A methionine in a loop, flanked by a proline and a threonine with an aspartate on either side, marks this site on the Arthrobacter enamine deaminase RidA. The binder is an antibody Fv, with heavy chain (HC) and light chain (LC) each numbered sequentially. All structures and binding outcomes here are computed, not measured.

Target: MKRKLEAATVGPFSAGIISDGICYLSAQGGLDPMTGDVVPGGIRAETRQAMENIAAILASGGMTLDDVLTVTCYLTDISEWPAMNEEYASHFGADQILPARTAVAVAALPLNLRIEIAATARAPR

Starting design: VH: EVQLVESGGGLVQPGGSLRLSCAASGFSFSVFGIHWVRQAPGKGLEWVASIDVYSGRTSYADSVKGRFTISADTSKNTAYLQMNSLRAEDTAVYYCARINFSGGVTGGGGAGFAYWGQGTLVTVSS VL: DIQMTQSPSSLSASVGDRVTITCRASQSVDNGVAWYQQKPGKAPKLLIYSASNLQSGVPSRFSGSRSGTDFTLTISSLQPEDFATYYCQQRYGYTRTFGQGTKVEIK

Predicted structure:
């Protein structure tokens, strides 16, 4: 059965949906959970915060980044991919099986974000 | 429904200590920051401290740095404000608060404090 | 630190009046301003966030606007339940600063 994770959003969407053992996360940007603002520090800082936001939402449903199956990274400037990739990689352990990933450029993101990251994860039934 | 409930206020002498608690329910505690805001009798609002519950990162107003420590225990869905070296000017009602939204792609930036507890009174009297 | 100058400190008005309250930030805060209503003995209630966005459940007679570092809360037609103290709040980085408040009283 379809159920949602309890994370507040401002728009007409859920932060996460669980159905048939899979969690589907809405895309996360580098928004500071204390302020709601885009974090300063450019692509590395935004990637760090986006990954932490994903991890925090997963934790609310009893999951971790080790449960992530797929990742899609949306960048506004593809030249920032190497810096994004270094920060992204730091969130996984050396022996973890890494998620399947797509990284692409897009014309723009809300709030002038440099990156948004969407994910799916395995979930408890 | 989102609820925040403060406790631990009371009467204390200058130089003393108190620990305030903010018990949270009705939302995913780990995805938000928790904030303390105080109001001295007959006065306006003053932000005191904030914590990012997941990362543990903290921020403090200059008036309380070195004396107050904010913390959170995710296993109890509770944030704390440890207040040491209390002064008469720390007398206030202390509220805990949470912003109106967490991460995710939204149409709005710049959150405000949408949820507040009922407040707990701290009186520092010599 | 950033200073918020809120004016007026108090005002008297009748039901149906248009009320405006202003806050000036000492430096640019972009749209990082929120407005709150507080009644005696109660916690503050969020009205407006991000300078102009209406919080869910807040009546549409409340609106917020920005011109540079000047921020305005408007109540288009004052209702009996709107007699309260109003605070603006801004943030710079992690620091949050409230205006001194505006008490709106019944005439």
């Amino acid at each position: 059965m379809k159920r949602k994770l309890e994370a507040a959003t401002v728009g007409p969407f859920s932060a996460g949906i669980i159905s048939d053992g899979i969690c589907y996360l809405s895309a996360q940007g580098g928004l500071d959970p204390m302020t709601g603002d885009v974090v300063p520090g450019g692509i590395r800082a935004e990637t760090r915060q986006a990954m932490e936001n994903i991890a925090a939402i997963l934790a609310s449903g009893g999951m971790t980044l080790d449960d992530v199956l797929t990742v899609t990274c949306y960048l506004t400037d593809i030249s920032e991919w190497p810096a994004m990739n270094e920060e992204y990689a730091s969130h996984f352990g050396a022996d973890q099986i890494l998620p399947a990933r797509t990284a692409v450029a897009v014309a723009a993101l809300p709030l002038n974000l440099r990156i948004e990251i969407a994910a799916t994860a395995r979930a408890p039934r | 429904e989102v609820q925040l409930v403060e406790s631990g206020g009371g009467l204390v002498q200058p130089g003393g200590s108190l620990r305030l608690s903010c018990a949270a329910s009705g939302f995913s505690f780990s995805v938000f920051g928790i904030h303390w805001v105080r109001q001295a009798p007959g006065k306006g609002l003053e932000w005191v401290a904030s914590i990012d519950v997941y990362s543990g990162r903290t921020s403090y107003a200059d008036s309380v740095k070195g004396r107050f420590t904010i913390s959170a225990d995710t296993s109890k869905n509770t944030a704390y404000l440890q207040m040491n070296s209390l002064r008469a000017e720390d007398t206030a009602v202390y509220y805990c608060a949470r912003i109106n939204f967490s991460g995710g792609v939204t149409g709005g930036g710049g959150a405000g404090f949408a949820y507040w507890g009922q407040g707990t009174l701290v009186t520092v009297s010599s | 630190d950033i200073q918020m100058t809120q004016s007026p400190s108090s005002l008297s008005a009748s039901v149906g009046d248009r009320v405006t309250i202003t806050c000036r930030a000492s430096q640019s805060v972009d749209n990082g301003v929120a407005w709150y209503q507080q009644k005696p003995g109660k916690a503050p209630k969020l009205l407006i966030y991000s300078a102009s966005n209406l919080q869910s459940g807040v009546p549409s007679r409340f609106s917020g606007s920005r011109s540079g570092t000047d921020f305005t809360l408007t109540i288009s037609s004052l209702q009996p339940e709107d007699f309260a103290t109003y605070y603006c709040q801004q943030r710079y980085g992690y620091t949050r600063t409230f205006g001194q408040g505006t008490k709106v009283e019944i005439k």

At the start, HC His35, Asp52 and Arg57 and LC Tyr94 surround that methionine, target Met34. HC CDR1 and CDR2 also meet the helix bearing target Ala56, while HC CDR3 reaches toward target Val10.

## Variant 1: HC 31 and 52

Mutating HC Val31 to Ala and Asp52 to Asn probably leaves the binder holding the target more tightly, by prediction. Ala31 only brushes target Ala56 and Ile57, where valine nestled. Asp52 sat near target Asp32 and Glu52, so neutral asparagine may relieve repulsion while still touching Met34. Neither mutation is isolated, and both carry forward.

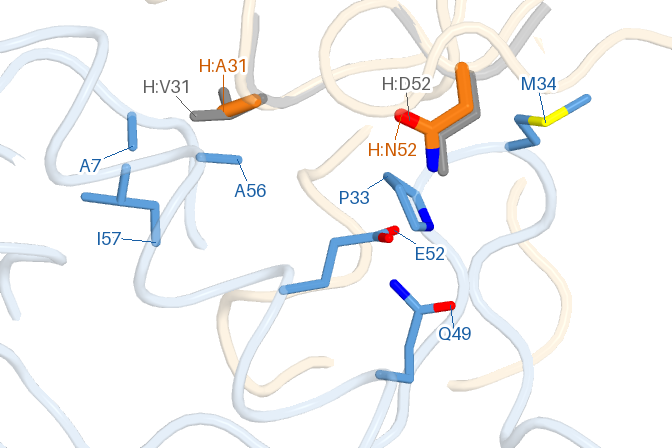
HC Val31 to Ala and Asp52 to Asn, with old side chains gray, new ones orange, and target residues including Met34, Glu52 and Ala56 blue. Each close-up shows one of several predicted models, with close polar atoms joined by dashes; the text counts only contacts that most of the models share.

## Variant 2: HC 28 and 104

Judged against the running best, HC Ser28 to Lys with Gly104 to Asp greatly diminishes predicted binding. No reliable pose emerges. Ser28 hydrogen-bonded to target Glu6 and Ser60, and Gly104 lay by target Gln28 and Gly29. Either spot may lack room for a larger, charged residue.

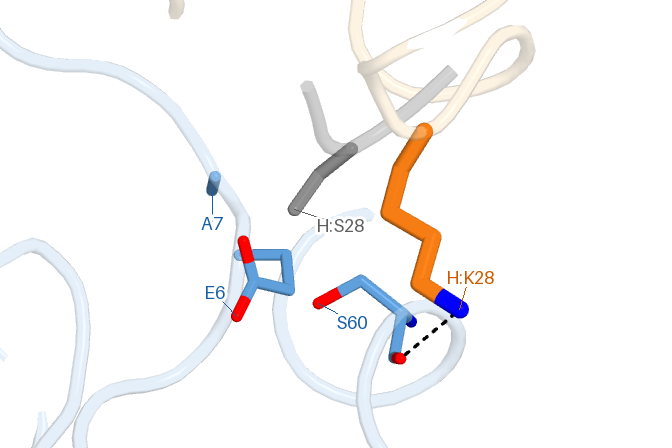
HC Ser28 to Lys, with target Glu6, Ala7 and Ser60.

## Variant 3: HC 103

After HC Gly103 to Leu, the modelled interface is plausibly less stable. Leucine settles against target Asn53 and Ile57, but HC Phe32 loses target Ala8, and LC Arg91 loses packing with target Thr35 and Asp37. In this setting, the added bulk may shift the binder.

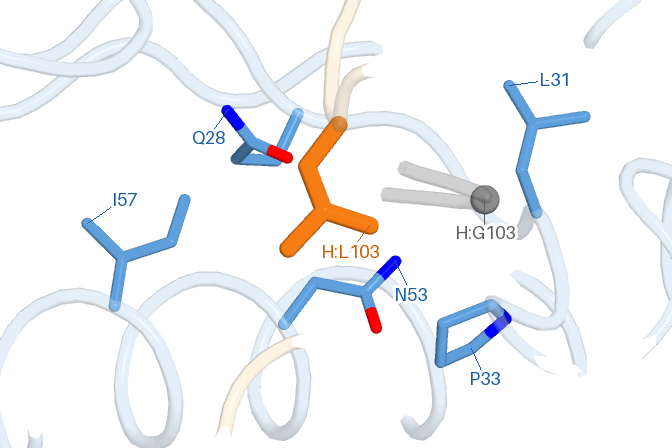
HC Gly103 to Leu, the old binder overlaid on the new pose, with target Asn53 and Ile57.

## Variant 4: HC 108 and LC 94

HC Gly108 to Asp with LC Tyr94 to Ala pushes predicted binding sharply downward. The pose becomes uncertain. Alanine removes a ring that covered target Asp32, Met34 and Thr35, while aspartate brings charge near hydrophobic target Val10 and Leu111. Either could be costly.

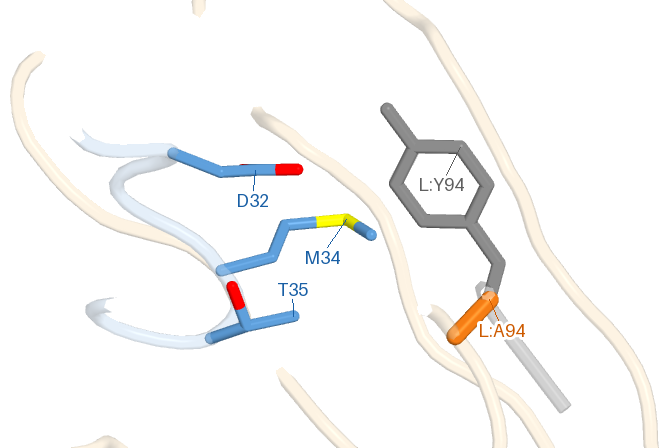
LC Tyr94 to Ala, with target Asp32, Met34 and Thr35.

## Variant 5: HC 99 and 101

With HC Ile99 to Val and Phe101 to Tyr, the binder is expected to grip much less tightly. Ile99 grazed target Pro33 through Gly36, and Phe101 rested against target Val10 and Gly36. Both mutations are conservative, and without a dependable pose the contacts cannot explain the drop.

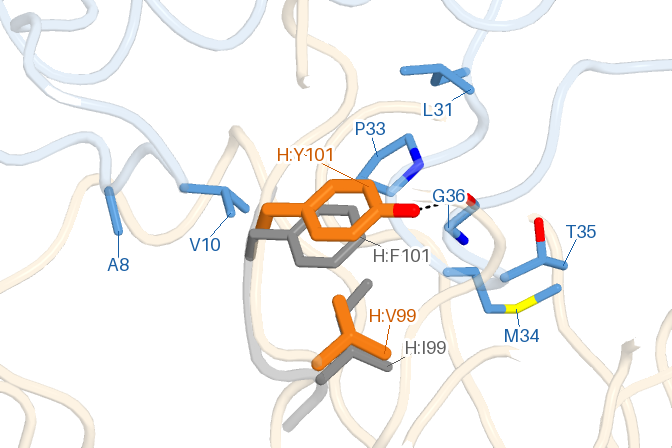
HC Ile99 to Val and Phe101 to Tyr, with target Val10 and Pro33 through Gly36.

## Variant 6: HC 54, 99 and 105

Against the running best, HC Tyr54 to Ile, Ile99 to Gln and Val105 to Tyr confer far weaker predicted binding. The binder cannot be placed reliably. Tyr54 lay along the target helix from Glu52 to Ala59, and Val105 met target Thr9 and Phe13. Lost helix coverage, new polarity at HC 99 or crowding at HC 105 could each contribute.

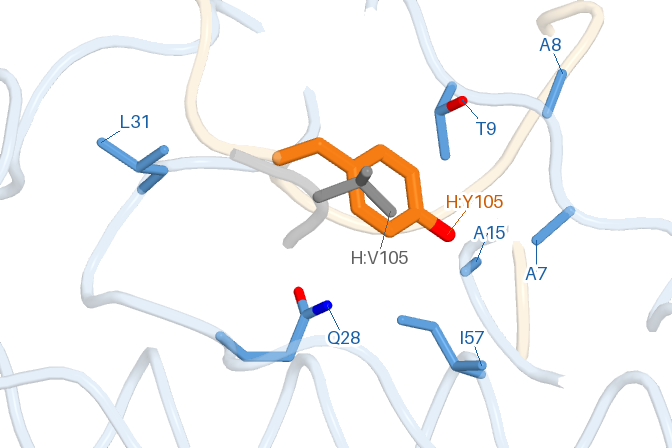
HC Val105 to Tyr, with target Thr9, Ala15 and Gln28.

## Variant 7: LC 32

After LC Gly32 to Lys, the modelled interface is about as stable as before. Glycine made no lasting contact, whereas lysine forms a salt bridge with target Asp37. LC Arg91 and Tyr94 lose some packing, perhaps cancelling the benefit. The running best keeps glycine.

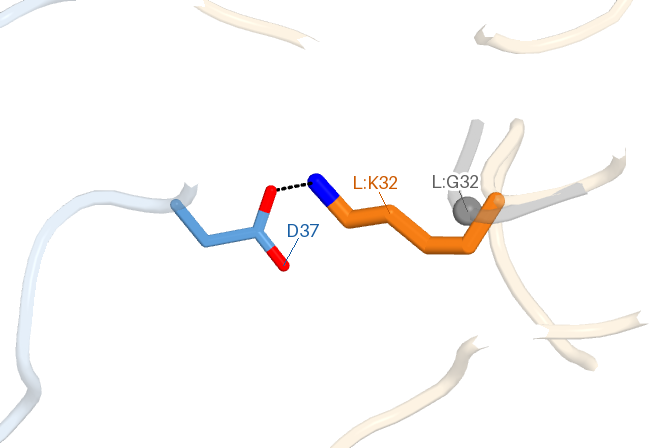
LC Gly32 to Lys, with target Asp37.

## Variant 8: HC 103 and 105, LC 32

Together, HC Gly103 to Leu, HC Val105 to Thr and LC Gly32 to Lys push predicted binding upward. Leu103 now lies against target Ala15 and Ile57. Thr105 retains target Phe13 and adds a backbone hydrogen bond with target Ala27, while Lys32 pairs with target Asp37. Neither leucine nor lysine helped alone, so threonine may let the loop accommodate leucine, though it is never tested separately. All three carry forward.

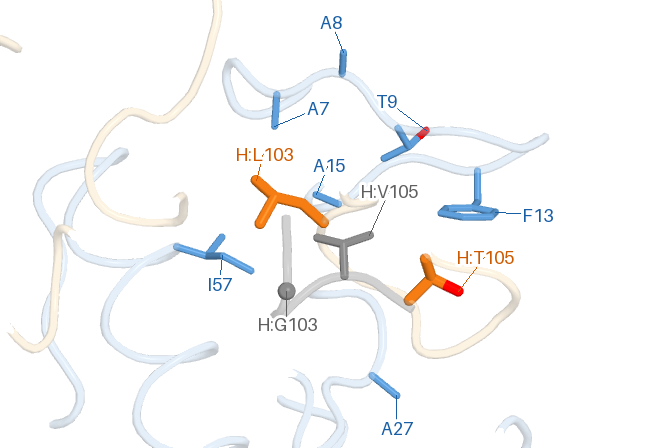
HC Gly103 to Leu and Val105 to Thr, with target Phe13, Ala15, Ala27 and Ile57.

## Variant 9: HC 33 and 54

HC Gly33 to Ala with Tyr54 to Val probably leaves a much looser binder, by prediction. Ala33 gains packing with target Met34, but HC His35 loses its hydrogen bond to that residue's backbone. Valine only skims target Ala56, where tyrosine covered Glu52, Ala55 and Ala56. Both crowding and lost coverage are possible causes.

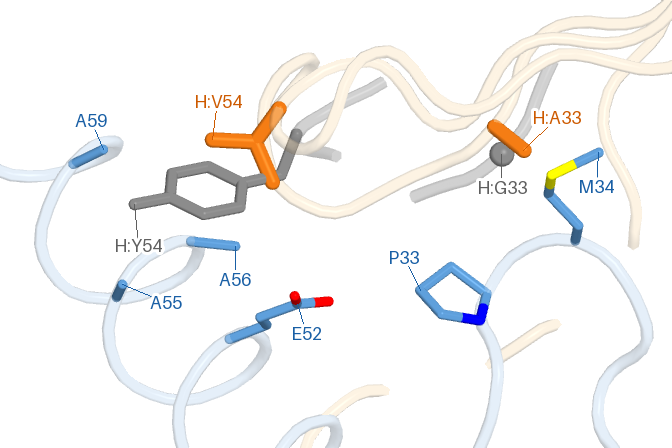
HC Gly33 to Ala and Tyr54 to Val, with target Met34, Glu52, Ala55 and Ala56.

## Variant 10: HC 28 and 99, LC 94

Judged against the running best, HC Ser28 to Phe, HC Ile99 to Pro and LC Tyr94 to Trp severely reduce predicted binding. Phe28 trades a hydrogen bond to target Ser60 for helix packing, while HC Ser30 and Ala31 lose their helix contacts. Pro99 grazes only target Pro33, and Trp94 keeps target Met34 but loses Thr35. The damage may be shared.

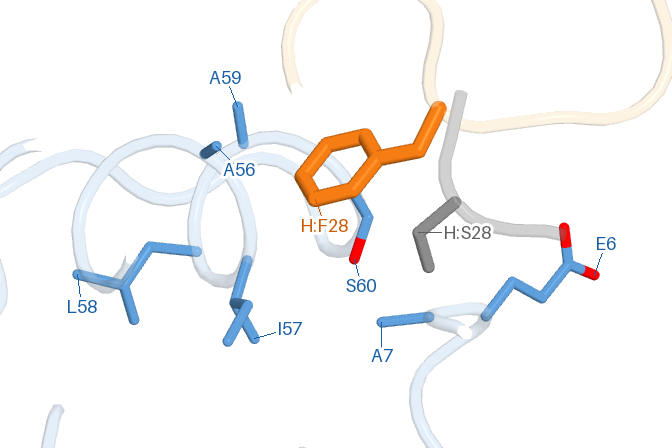
HC Ser28 to Phe, with target Ala56, Ala59 and Ser60.

## Variant 11: HC 102

The interface after HC Ser102 to Leu is predicted to be about equally stable. Leucine still touches target Val10 but loses serine's hydrogen bond to its backbone. Hydrophobic contact may offset that loss. The running best keeps serine.

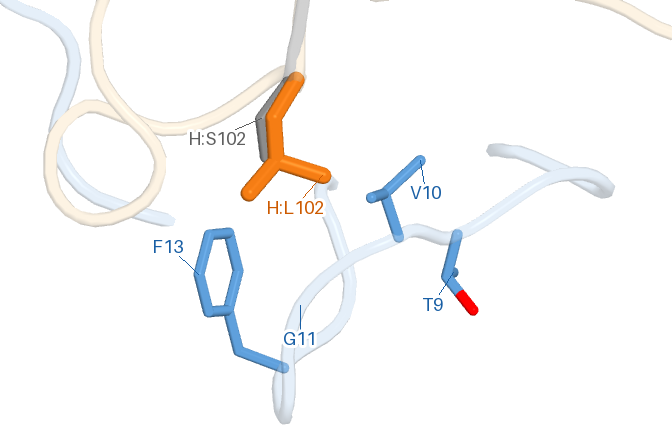
HC Ser102 to Leu, with target Thr9, Val10 and Phe13.

## Variant 12: HC 101

HC Phe101 to Tyr moves predicted binding upward. Both rings lie against target Leu31, Pro33 and Gly36, and LC Arg96 loses a hydrogen bond to the target Met34 backbone, so the contacts do not explain the gain. Tyrosine carries forward. Variant 5's drop may therefore reflect HC Val99 or the earlier surroundings.

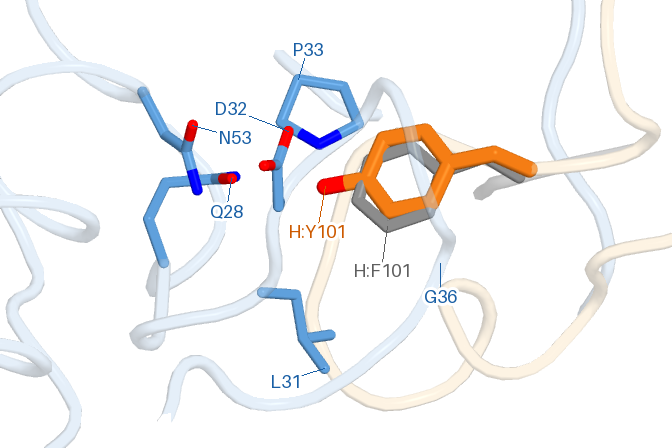
HC Phe101 to Tyr, with target Leu31, Pro33 and Gly36.

## Variant 13: HC 33 and 99

With HC Gly33 to Lys and Ile99 to Tyr, the binder is expected to hold far less tightly. No trustworthy pose results. Both original residues sat lightly against target Pro33 and Met34, where larger side chains may not fit.

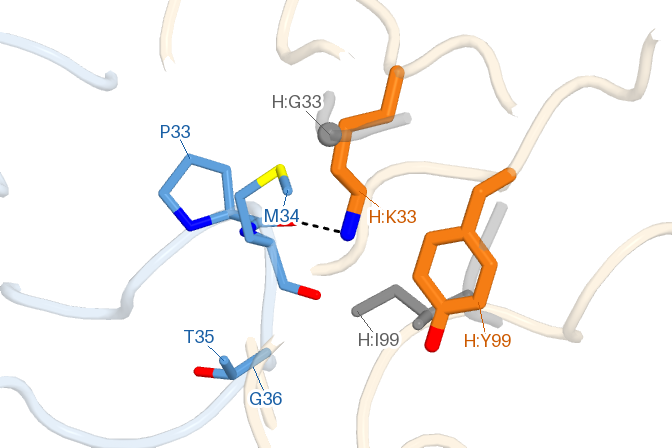
HC Gly33 to Lys and Ile99 to Tyr, with target Pro33 through Gly36.

## Variant 14: HC 103

Compared with the running best, HC Leu103 to Gly diminishes predicted binding. Packing with target Glu6, Ala15 and Ile57 disappears, and HC Thr105 loses target Gln28. Leucine helps here yet hurt in variant 3, suggesting that its value depends on the surrounding residues.

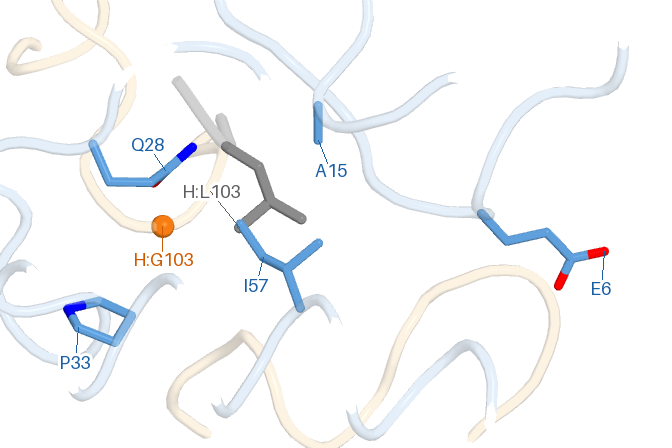
HC Leu103 to Gly, with target Glu6, Ala15 and Ile57.

## Variant 15: HC 50, 100 and 102

After HC Ser50 to Asn, Asn100 to His and Ser102 to Asp, the modelled interface is much less stable. His100 and Asp102 add contacts around target Val10, and Asn50 still touches target Met34. However, HC His35 loses Met34 packing, and HC Asn52 and Arg57 lose their bonds to target Asp32. Those losses plausibly outweigh the gains.

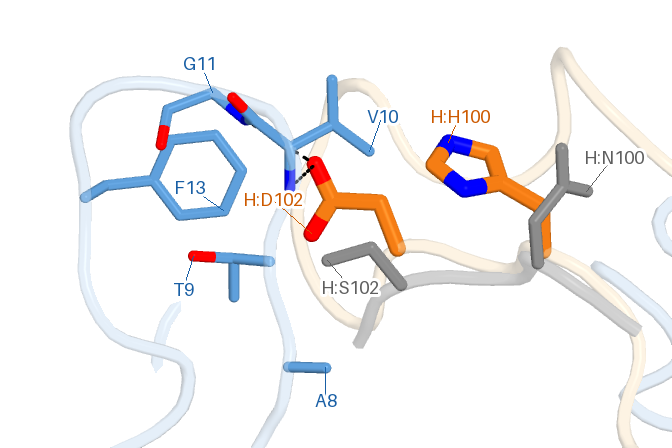
HC Asn100 to His and Ser102 to Asp, with target Thr9, Val10, Gly11 and Phe13.

## Variant 16: HC 54 and LC 96

HC Tyr54 to Met with LC Arg96 to Gln drives predicted binding steeply downward. Met54 retains only target Ala56, Gln96 loses arginine's light touch on target Met34 and Thr35, and HC Ser28 loses hydrogen bonds to target Glu6 and Ser60. A flexible chain may cover the helix less well than a ring, though the mutations are not separated.

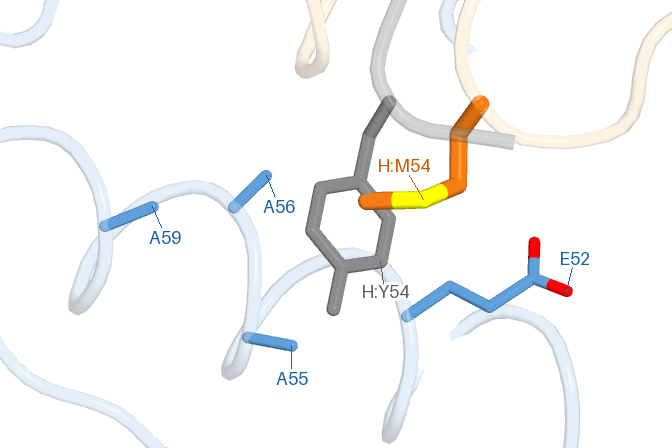
HC Tyr54 to Met, with target Glu52, Ala55, Ala56 and Ala59.

## What the target favors

The overall best is variant 12, carrying HC Ala31, Asn52, Tyr101, Leu103 and Thr105 and LC Lys32. Its modelled interface is confident, and its predicted binding far exceeds the starting design's.

Final design: VH: EVQLVESGGGLVQPGGSLRLSCAASGFSFSAFGIHWVRQAPGKGLEWVASINVYSGRTSYADSVKGRFTISADTSKNTAYLQMNSLRAEDTAVYYCARINYSLGTTGGGGAGFAYWGQGTLVTVSS VL: DIQMTQSPSSLSASVGDRVTITCRASQSVDNKVAWYQQKPGKAPKLLIYSASNLQSGVPSRFSGSRSGTDFTLTISSLQPEDFATYYCQQRYGYTRTFGQGTKVEIK

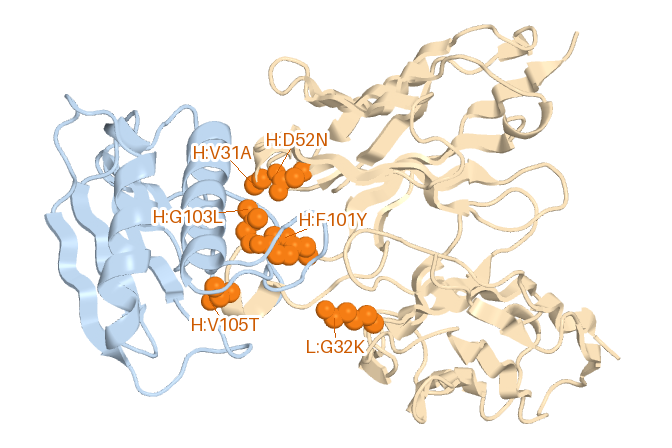
The whole final complex, target pale blue and binder pale orange, with side chains that differ from the start as orange spheres.

The predictions favor enclosing target Met34 with HC His35, Ser50 and Asn52 and LC Tyr94. The flanking acids take polar or positive partners: HC Asn52 and Arg57 for target Asp32, and LC Arg91 for target Asp37, where LC Lys32 also fits but adds little alone.

Tyrosine at HC 101 suits target Leu31 and Pro33. Along the helix, the best design uses a ring at HC 54 and small residues at HC 28, 30 and 31. Leucine at HC 103 is favored against target Ala15 and Ile57, but only in a setting that includes HC Thr105, which hydrogen-bonds to target Glu116.

The predictions discourage enlarging HC Ser28 or Gly33, replacing HC Tyr54, HC Ile99 or LC Tyr94, and adding aspartate to HC CDR3. Each of these was tried only alongside other mutations, so the individual costs remain uncertain.